# Designing a minibinder for a bacterial RidA family protein

The target is a RidA family protein from bacteria.

Target sequence: MTLAQQSNKKHDHTNQRPIFGRNASSAYKDLVWAVGTAKDTTVGIEEQTTQTLAALDNLLQEQGSHRSQIASAQVYLTNMANKSAMDRIWCDWLGDDPQHWPQRVCIGVDLHGDMLIEISVTAVRLED

Starting binder: ESLREQLIATARRIRALVRTGRQDDATGLAIARLTNRLRRLFAELFGLPADRFAVRPPKAPLEPDGGEFTFTDRLTGQVTVLRV

The two are predicted to dock like this:
């Protein structure tokens, strides 16, 4: 077993410039906030939704939460014609237990670049 | 047990769950609960507030060396790595 400190740096391997003024997730007491987006925006709504939900899984896990503990979600779509495709993937992701389903709104809005979807969630941390 | 022993034991429990490769909600919830315990133990070991840290456990499939846990101090950006 090894504990080691590393120098302060970005966690990604890319040469992307840092984004200032916001984090993809944050936490306060038992509350967790996370925003998911797709890494590859050259693909269609189904693949962007899958990437967005995978991003949310990672962010929630880092803050000690889980998709079943989402209390509230805001889904932003650039084209509301995409809602049914998004919904199929969303429902499959959440599963069949209604006690784990969040309150949700889905809104049509402009998003940056080729992004088709962005999802903001509020969740709770799990106790050990 | 000492705090270090509890930290290692908790990390090993998470690693064991990740190694199963299971994707069901029960496994995910168990990993999340243990990750919160790991965060609190880590913070206590260094005398710092637990809310300062983001914890990234290893993901399946695990590397041959067992993967890494990272603890990011969100105030300073410093990263600490735990290998078990």

All structures and outcomes here are computed from models of the binding interface, and none is measured.

## Round 1: Ala32Gly/Leu82His

Binder Ala32, in helix 2, rests against target Ser65, and Leu82, in strand 3, against target Met1 and Leu3. The variant's predicted grip is about as tight as before, so the starting design stays.

Gly32 only grazes the target, while His82 hydrogen-bonds to the backbone of target Thr2 and Leu3. Binder Asp25 gains a salt bridge to target Arg67, but binder Val79 and Arg83 lose backbone hydrogen bonds. Gains and losses may cancel.

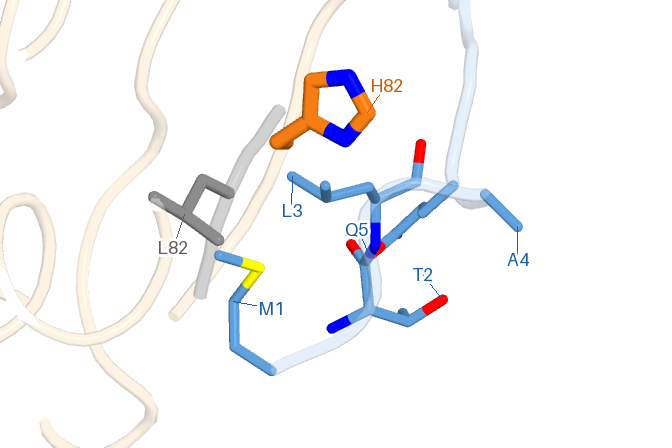
Leu82His beside target Met1 to Gln5, with the old side chain gray, the new one orange and target residues blue. In every panel, a dashed line is a polar contact in that particular model; the discussion ignores those that don't recur across predictions.

## Round 2: Arg39Tyr

Binder Arg39, in helix 2, sits near another positive charge, target Arg125. Per the prediction, Arg39Tyr appears to compromise binding, and it is dropped.

The variant cannot be placed reliably on the target. Despite the like charges, this site may suit arginine better than a rigid aromatic ring.

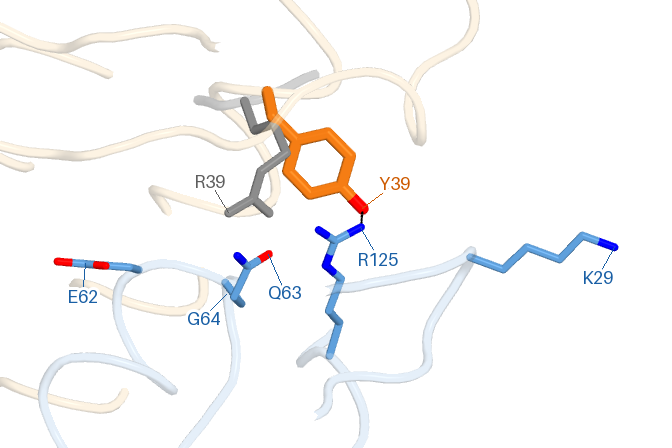
Arg39Tyr near target Glu62, Gln63 and Arg125.

## Round 3: Arg74Thr/Thr80Glu/Leu82Ile

Binder loop residue Arg74 also lies near target Arg125. In strand 3, Thr80 brushes target Leu3 to Gln5, and Leu82 contacts target Met1 and Leu3. Predicted outcome: binding likely on par with the best design so far, which stays.

None of the new side chains holds a steady contact, and the binder shifts position. Any relief of charge repulsion may be offset by lost packing.

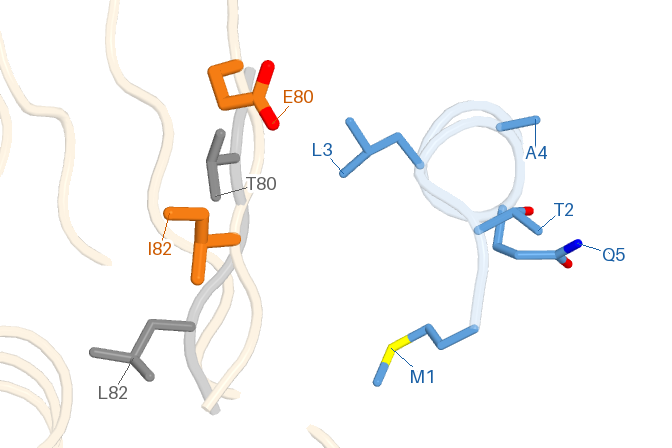
Leu82Ile and Thr80Glu along target Met1 to Gln5.

## Round 4: Leu29Arg

Binder Leu29, in helix 2, lies against target His66, Gln69 and Leu126. As a result of Leu29Arg, predicted affinity increases, and the replacement is carried forward.

Arg29 still meets target His66 and Leu126 and adds hydrogen bonds to Ser68 and Gln69. Its hydrocarbon stem probably stands in for leucine while its polar tip reaches partners that leucine cannot use.

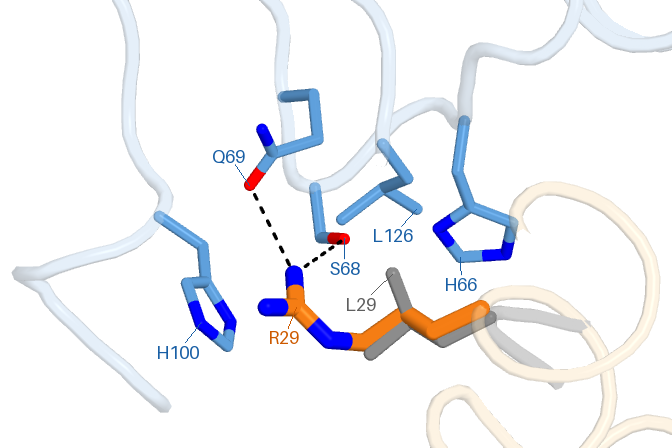
Leu29Arg among target His66, Ser68, Gln69 and Leu126.

## Round 5: Arg12Ile/Arg29His

Binder Arg12, in helix 1, has no steady target contact, whereas Arg29 holds the packing and hydrogen bonds just gained. The variant's modelled grip is looser than before, so both arginines stay.

No dependable bound arrangement emerges. Histidine may be too short to reach target Ser68 and Gln69, although Ile12 could share the responsibility.

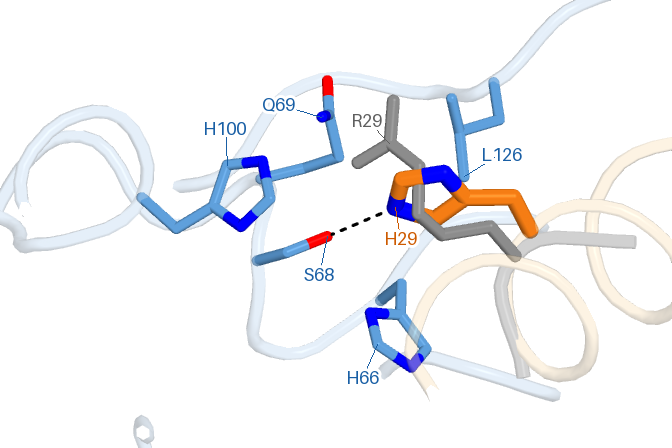
Arg29His near target His66, Ser68 and Gln69.

## Round 6: Gly28Met/Arg39Lys

In binder helix 2, Gly28 skims target His66, and Arg39 now leans on target Arg125. Per the prediction, the pair appears to compromise binding severely and is discarded.

The binder's placement is uncertain. Methionine may crowd target His66, or lysine may lack the flat guanidinium group that lets arginines stack. The two effects cannot be separated.

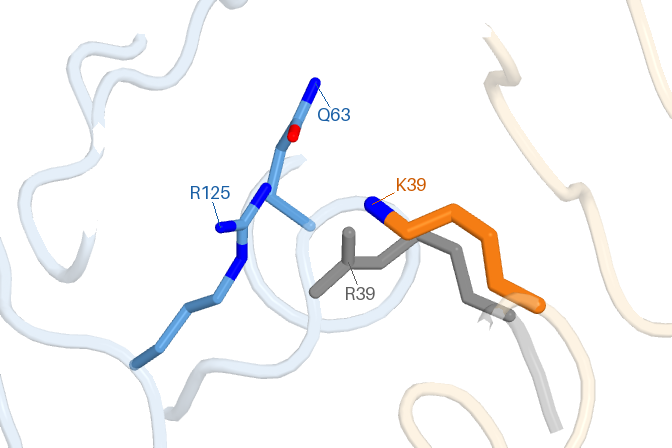
Arg39Lys beside target Gln63 and Arg125.

## Round 7: Arg29Ser/Thr80His

Binder Arg29 spans target His66, Ser68, Gln69 and Leu126, while Thr80 lightly meets target Leu3 to Gln5. Predicted outcome: binding likely far looser than for the best design so far. Neither replacement is kept.

The model gives no trustworthy contacts. Serine plausibly sacrifices both the reach and the packing of arginine, but His80 may also contribute.

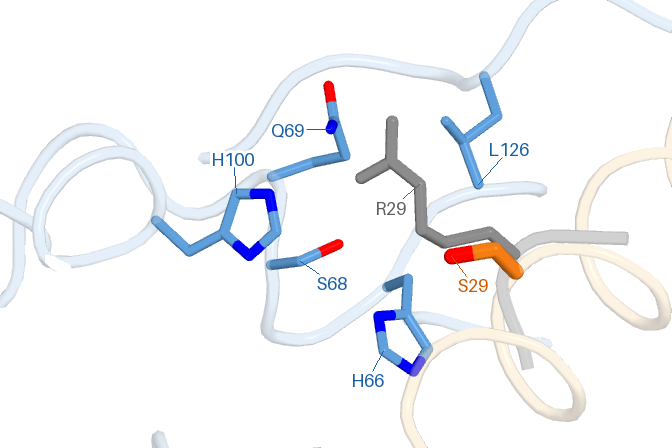
Arg29Ser facing target His66, Ser68, Gln69 and Leu126.

## Round 8: Ile31Val/Asn36Glu/Pro57Asp

In binder helix 2, Ile31 grazes target Gln61, and Asn36 hydrogen-bonds to the backbone of target Gly64 and Leu126. Binder loop residue Pro57 rests on target Gln61. With these replacements, computed affinity falls sharply, and all are dropped.

The complex is too uncertain to read. Unlike asparagine, charged glutamate cannot donate side-chain hydrogen bonds, a possible cause that this combination does not isolate.

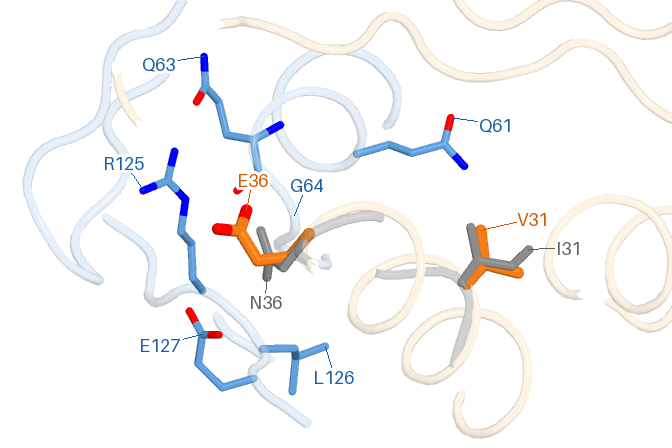
Asn36Glu and Ile31Val, laid onto the earlier design's pose, near target Gln61, Gly64 and Leu126.

## Round 9: Ala32Leu

Binder Ala32 now nestles against target Gly64, Ser65 and Leu126. The variant's predicted grip is much looser than before, so alanine stays.

No convincing bound position is found. Since glycine is tolerated in round 1, the likely problem is bulk: leucine may hold helix 2 away from the target.

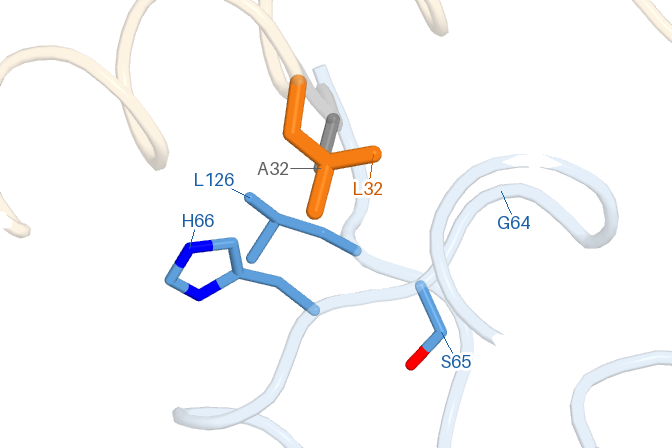
Ala32Leu against target Gly64, Ser65 and Leu126.

## Round 10: Arg37His

Binder Arg37, in helix 2, contacts target Asp128. Per the prediction, Arg37His appears neutral for binding, and it is not adopted.

His37 keeps that contact and hydrogen-bonds to the same aspartate, suggesting that either polar side chain can serve.

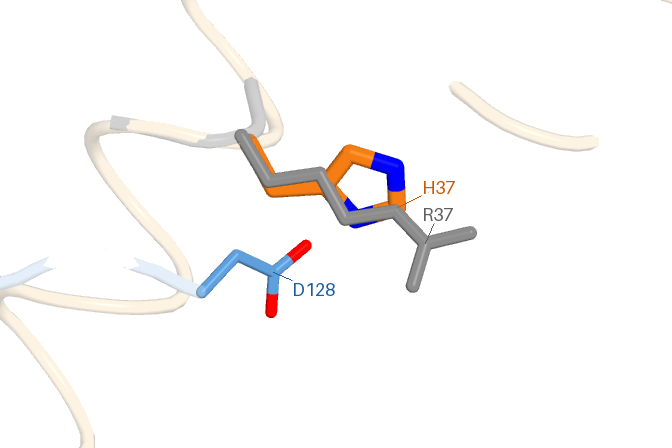
Arg37His next to target Asp128.

## Round 11: Arg12Glu

This replacement reverses the charge of binder Arg12, which has no stable target partner. Predicted outcome: binding likely level with the best design so far. Arg12 stays.

Glu12 finds no partner either, and binder Arg39 and Asp51 lose contacts at little apparent cost. The tolerance here hints that His29 is the larger problem in round 5.

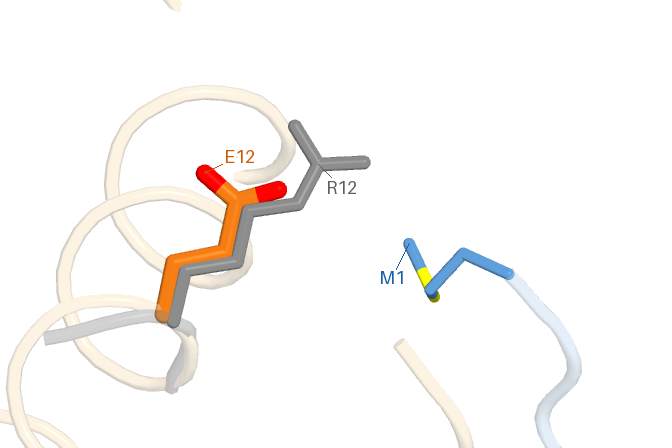
Arg12Glu with target Met1.

## Round 12: Arg29Thr/Thr35His

Binder Arg29 hydrogen-bonds to target Ser68 and Gln69, and Thr35, further along helix 2, just reaches target Gln61. As a result of the pair, modelled affinity decreases, and neither is retained.

The binding geometry is unresolved. Another shorter residue at position 29 accompanies a loss, consistent with a need for reach, though His35 may matter too.

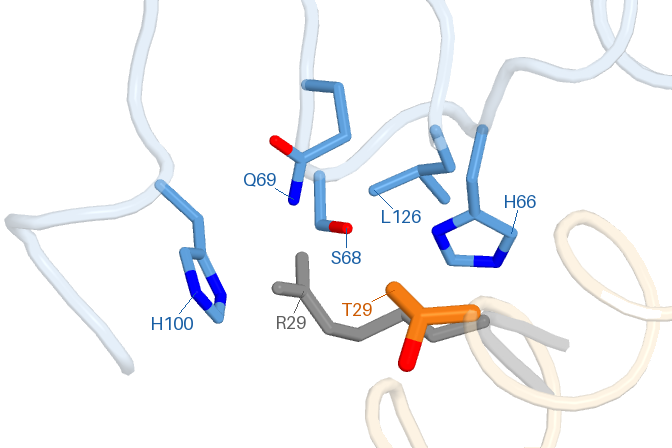
Arg29Thr near target His66, Ser68 and Gln69.

## Round 13: Arg74Gln

In the best design so far, binder Arg74 only skirts target Ser25, Ser26, Ala27 and Gln63. The variant's predicted grip is tighter than before, and Gln74 is carried forward.

Gln74 hydrogen-bonds to target Gln63. Threonine also removes the charge in round 3, alongside other replacements, with no gain, so the new bond may matter more than neutrality alone.

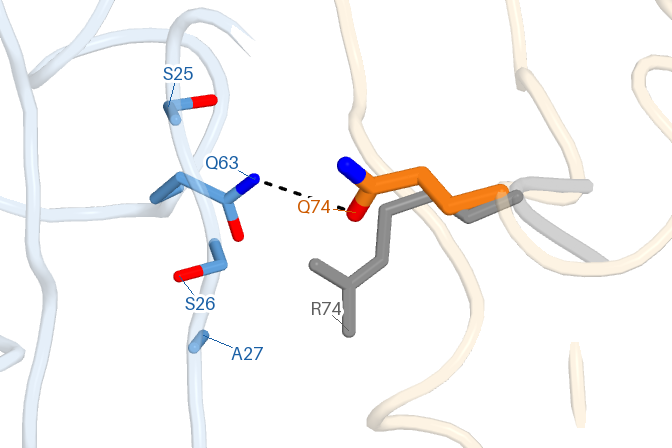
Arg74Gln beside target Ser25, Ser26, Ala27 and Gln63.

## Round 14: Pro57Ile/Gln78Asp/Thr80Val

Binder Pro57 rests on target Gln61. In strand 3, Gln78 hydrogen-bonds to target Gln5, and Thr80 now lies against target Leu3. Per the prediction, the combination appears to boost binding, and all three are kept.

Ile57 retains the contact with target Gln61, Val80 meets target Gln5, and Asp78 loses the hydrogen bond. Binder Thr35 and Val55 gain hydrogen bonds to target Gln61, so better seating there may explain the gain, though no single replacement can be credited.

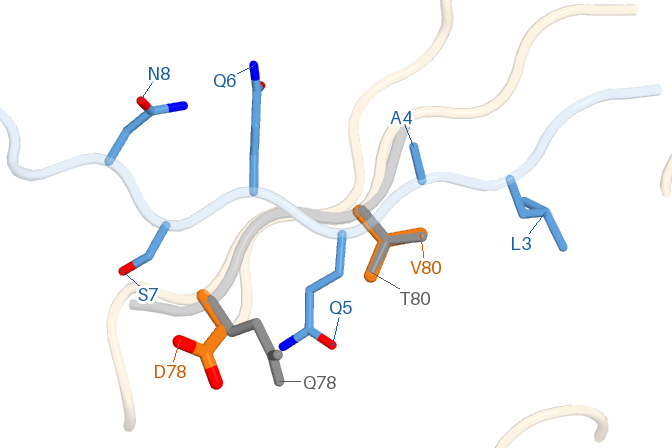
Thr80Val and Gln78Asp along target Leu3 to Asn8.

## Round 15: Arg40Lys/Val80Thr

Binder Arg40, in helix 2, has by now lost its initial salt bridge to target Asp128 and has no steady partner. Binder Val80 touches target Gln5. Predicted outcome: binding likely tighter than for the best design so far. Both replacements are adopted, restoring Thr80.

Lys40 forms a salt bridge with target Glu127, and binder Arg37 gains one with target Asp128. Thr80 still touches target Gln5. The charge pairs plausibly outweigh contacts lost at target Met1 and Ala4, but neither replacement is tested alone.

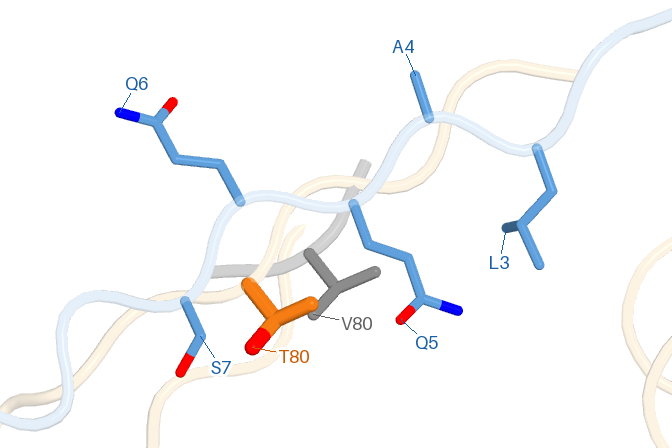
Val80Thr alongside target Leu3 to Ser7.

## Round 16: Asp25Gln

Binder Asp25, in helix 2, sits against target His66. As a result of Asp25Gln, predicted affinity drops steeply, and aspartate stays.

Gln25 keeps that contact and adds a hydrogen bond to target His100, while binder Ala32 loses its contact with target Gly64. These changes do not explain so large a loss. The missing negative charge near target Arg67 is one possibility.

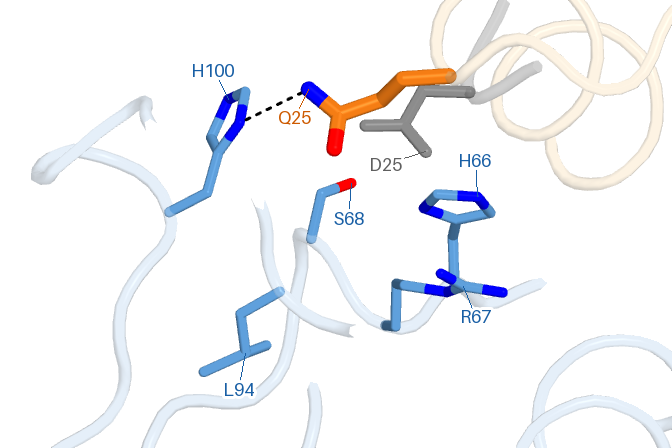
Asp25Gln among target His66, Arg67 and His100.

## The final design

The overall best is the round 15 design, carrying Leu29Arg/Arg40Lys/Pro57Ile/Arg74Gln/Gln78Asp. Its complex is modelled with confidence, and it is predicted to bind far better than the starting design.

Final binder: ESLREQLIATARRIRALVRTGRQDDATGRAIARLTNRLRKLFAELFGLPADRFAVRIPKAPLEPDGGEFTFTDQLTGDVTVLRV

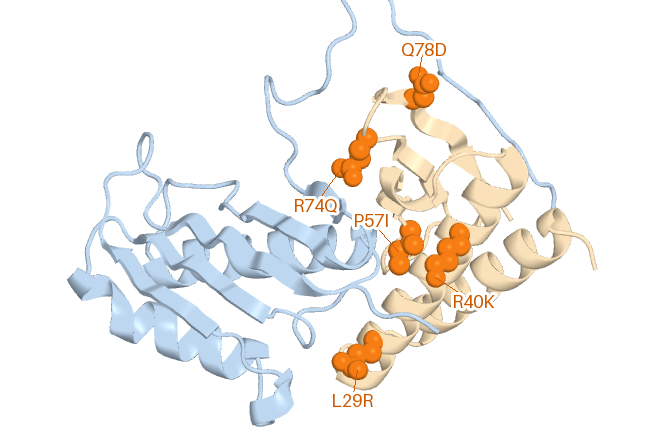
The whole final complex, with the target pale blue, the binder pale orange and side chains that differ from the start as orange spheres.

## What this target wants from a binder

The predictions favor an interface built around binder helix 2. Position 29 does best with arginine, which combines packing against target His66 and Leu126 with hydrogen bonds to Ser68 and Gln69. Binder position 32 needs a small side chain, position 25 prefers aspartate to glutamine, and position 39 prefers arginine despite neighbouring target Arg125. Gly28 and the backbone-binding amide of Asn36 look worth preserving in the binder, though that evidence comes from combined replacements.

Around this core, the models favor positive residues at binder positions 37 and 40 facing target Asp128 and Glu127, with histidine tolerated at 37. They also favor glutamine at 74 to bond with target Gln63, and are consistent with a nonpolar residue at 57 against target Gln61. Binder position 12 and the strand 3 side chains seem more forgiving.

The changes to avoid are bulk at binder position 32, tyrosine at 39, glutamine at 25 and, less certainly, short side chains at 29 or an acid at 36.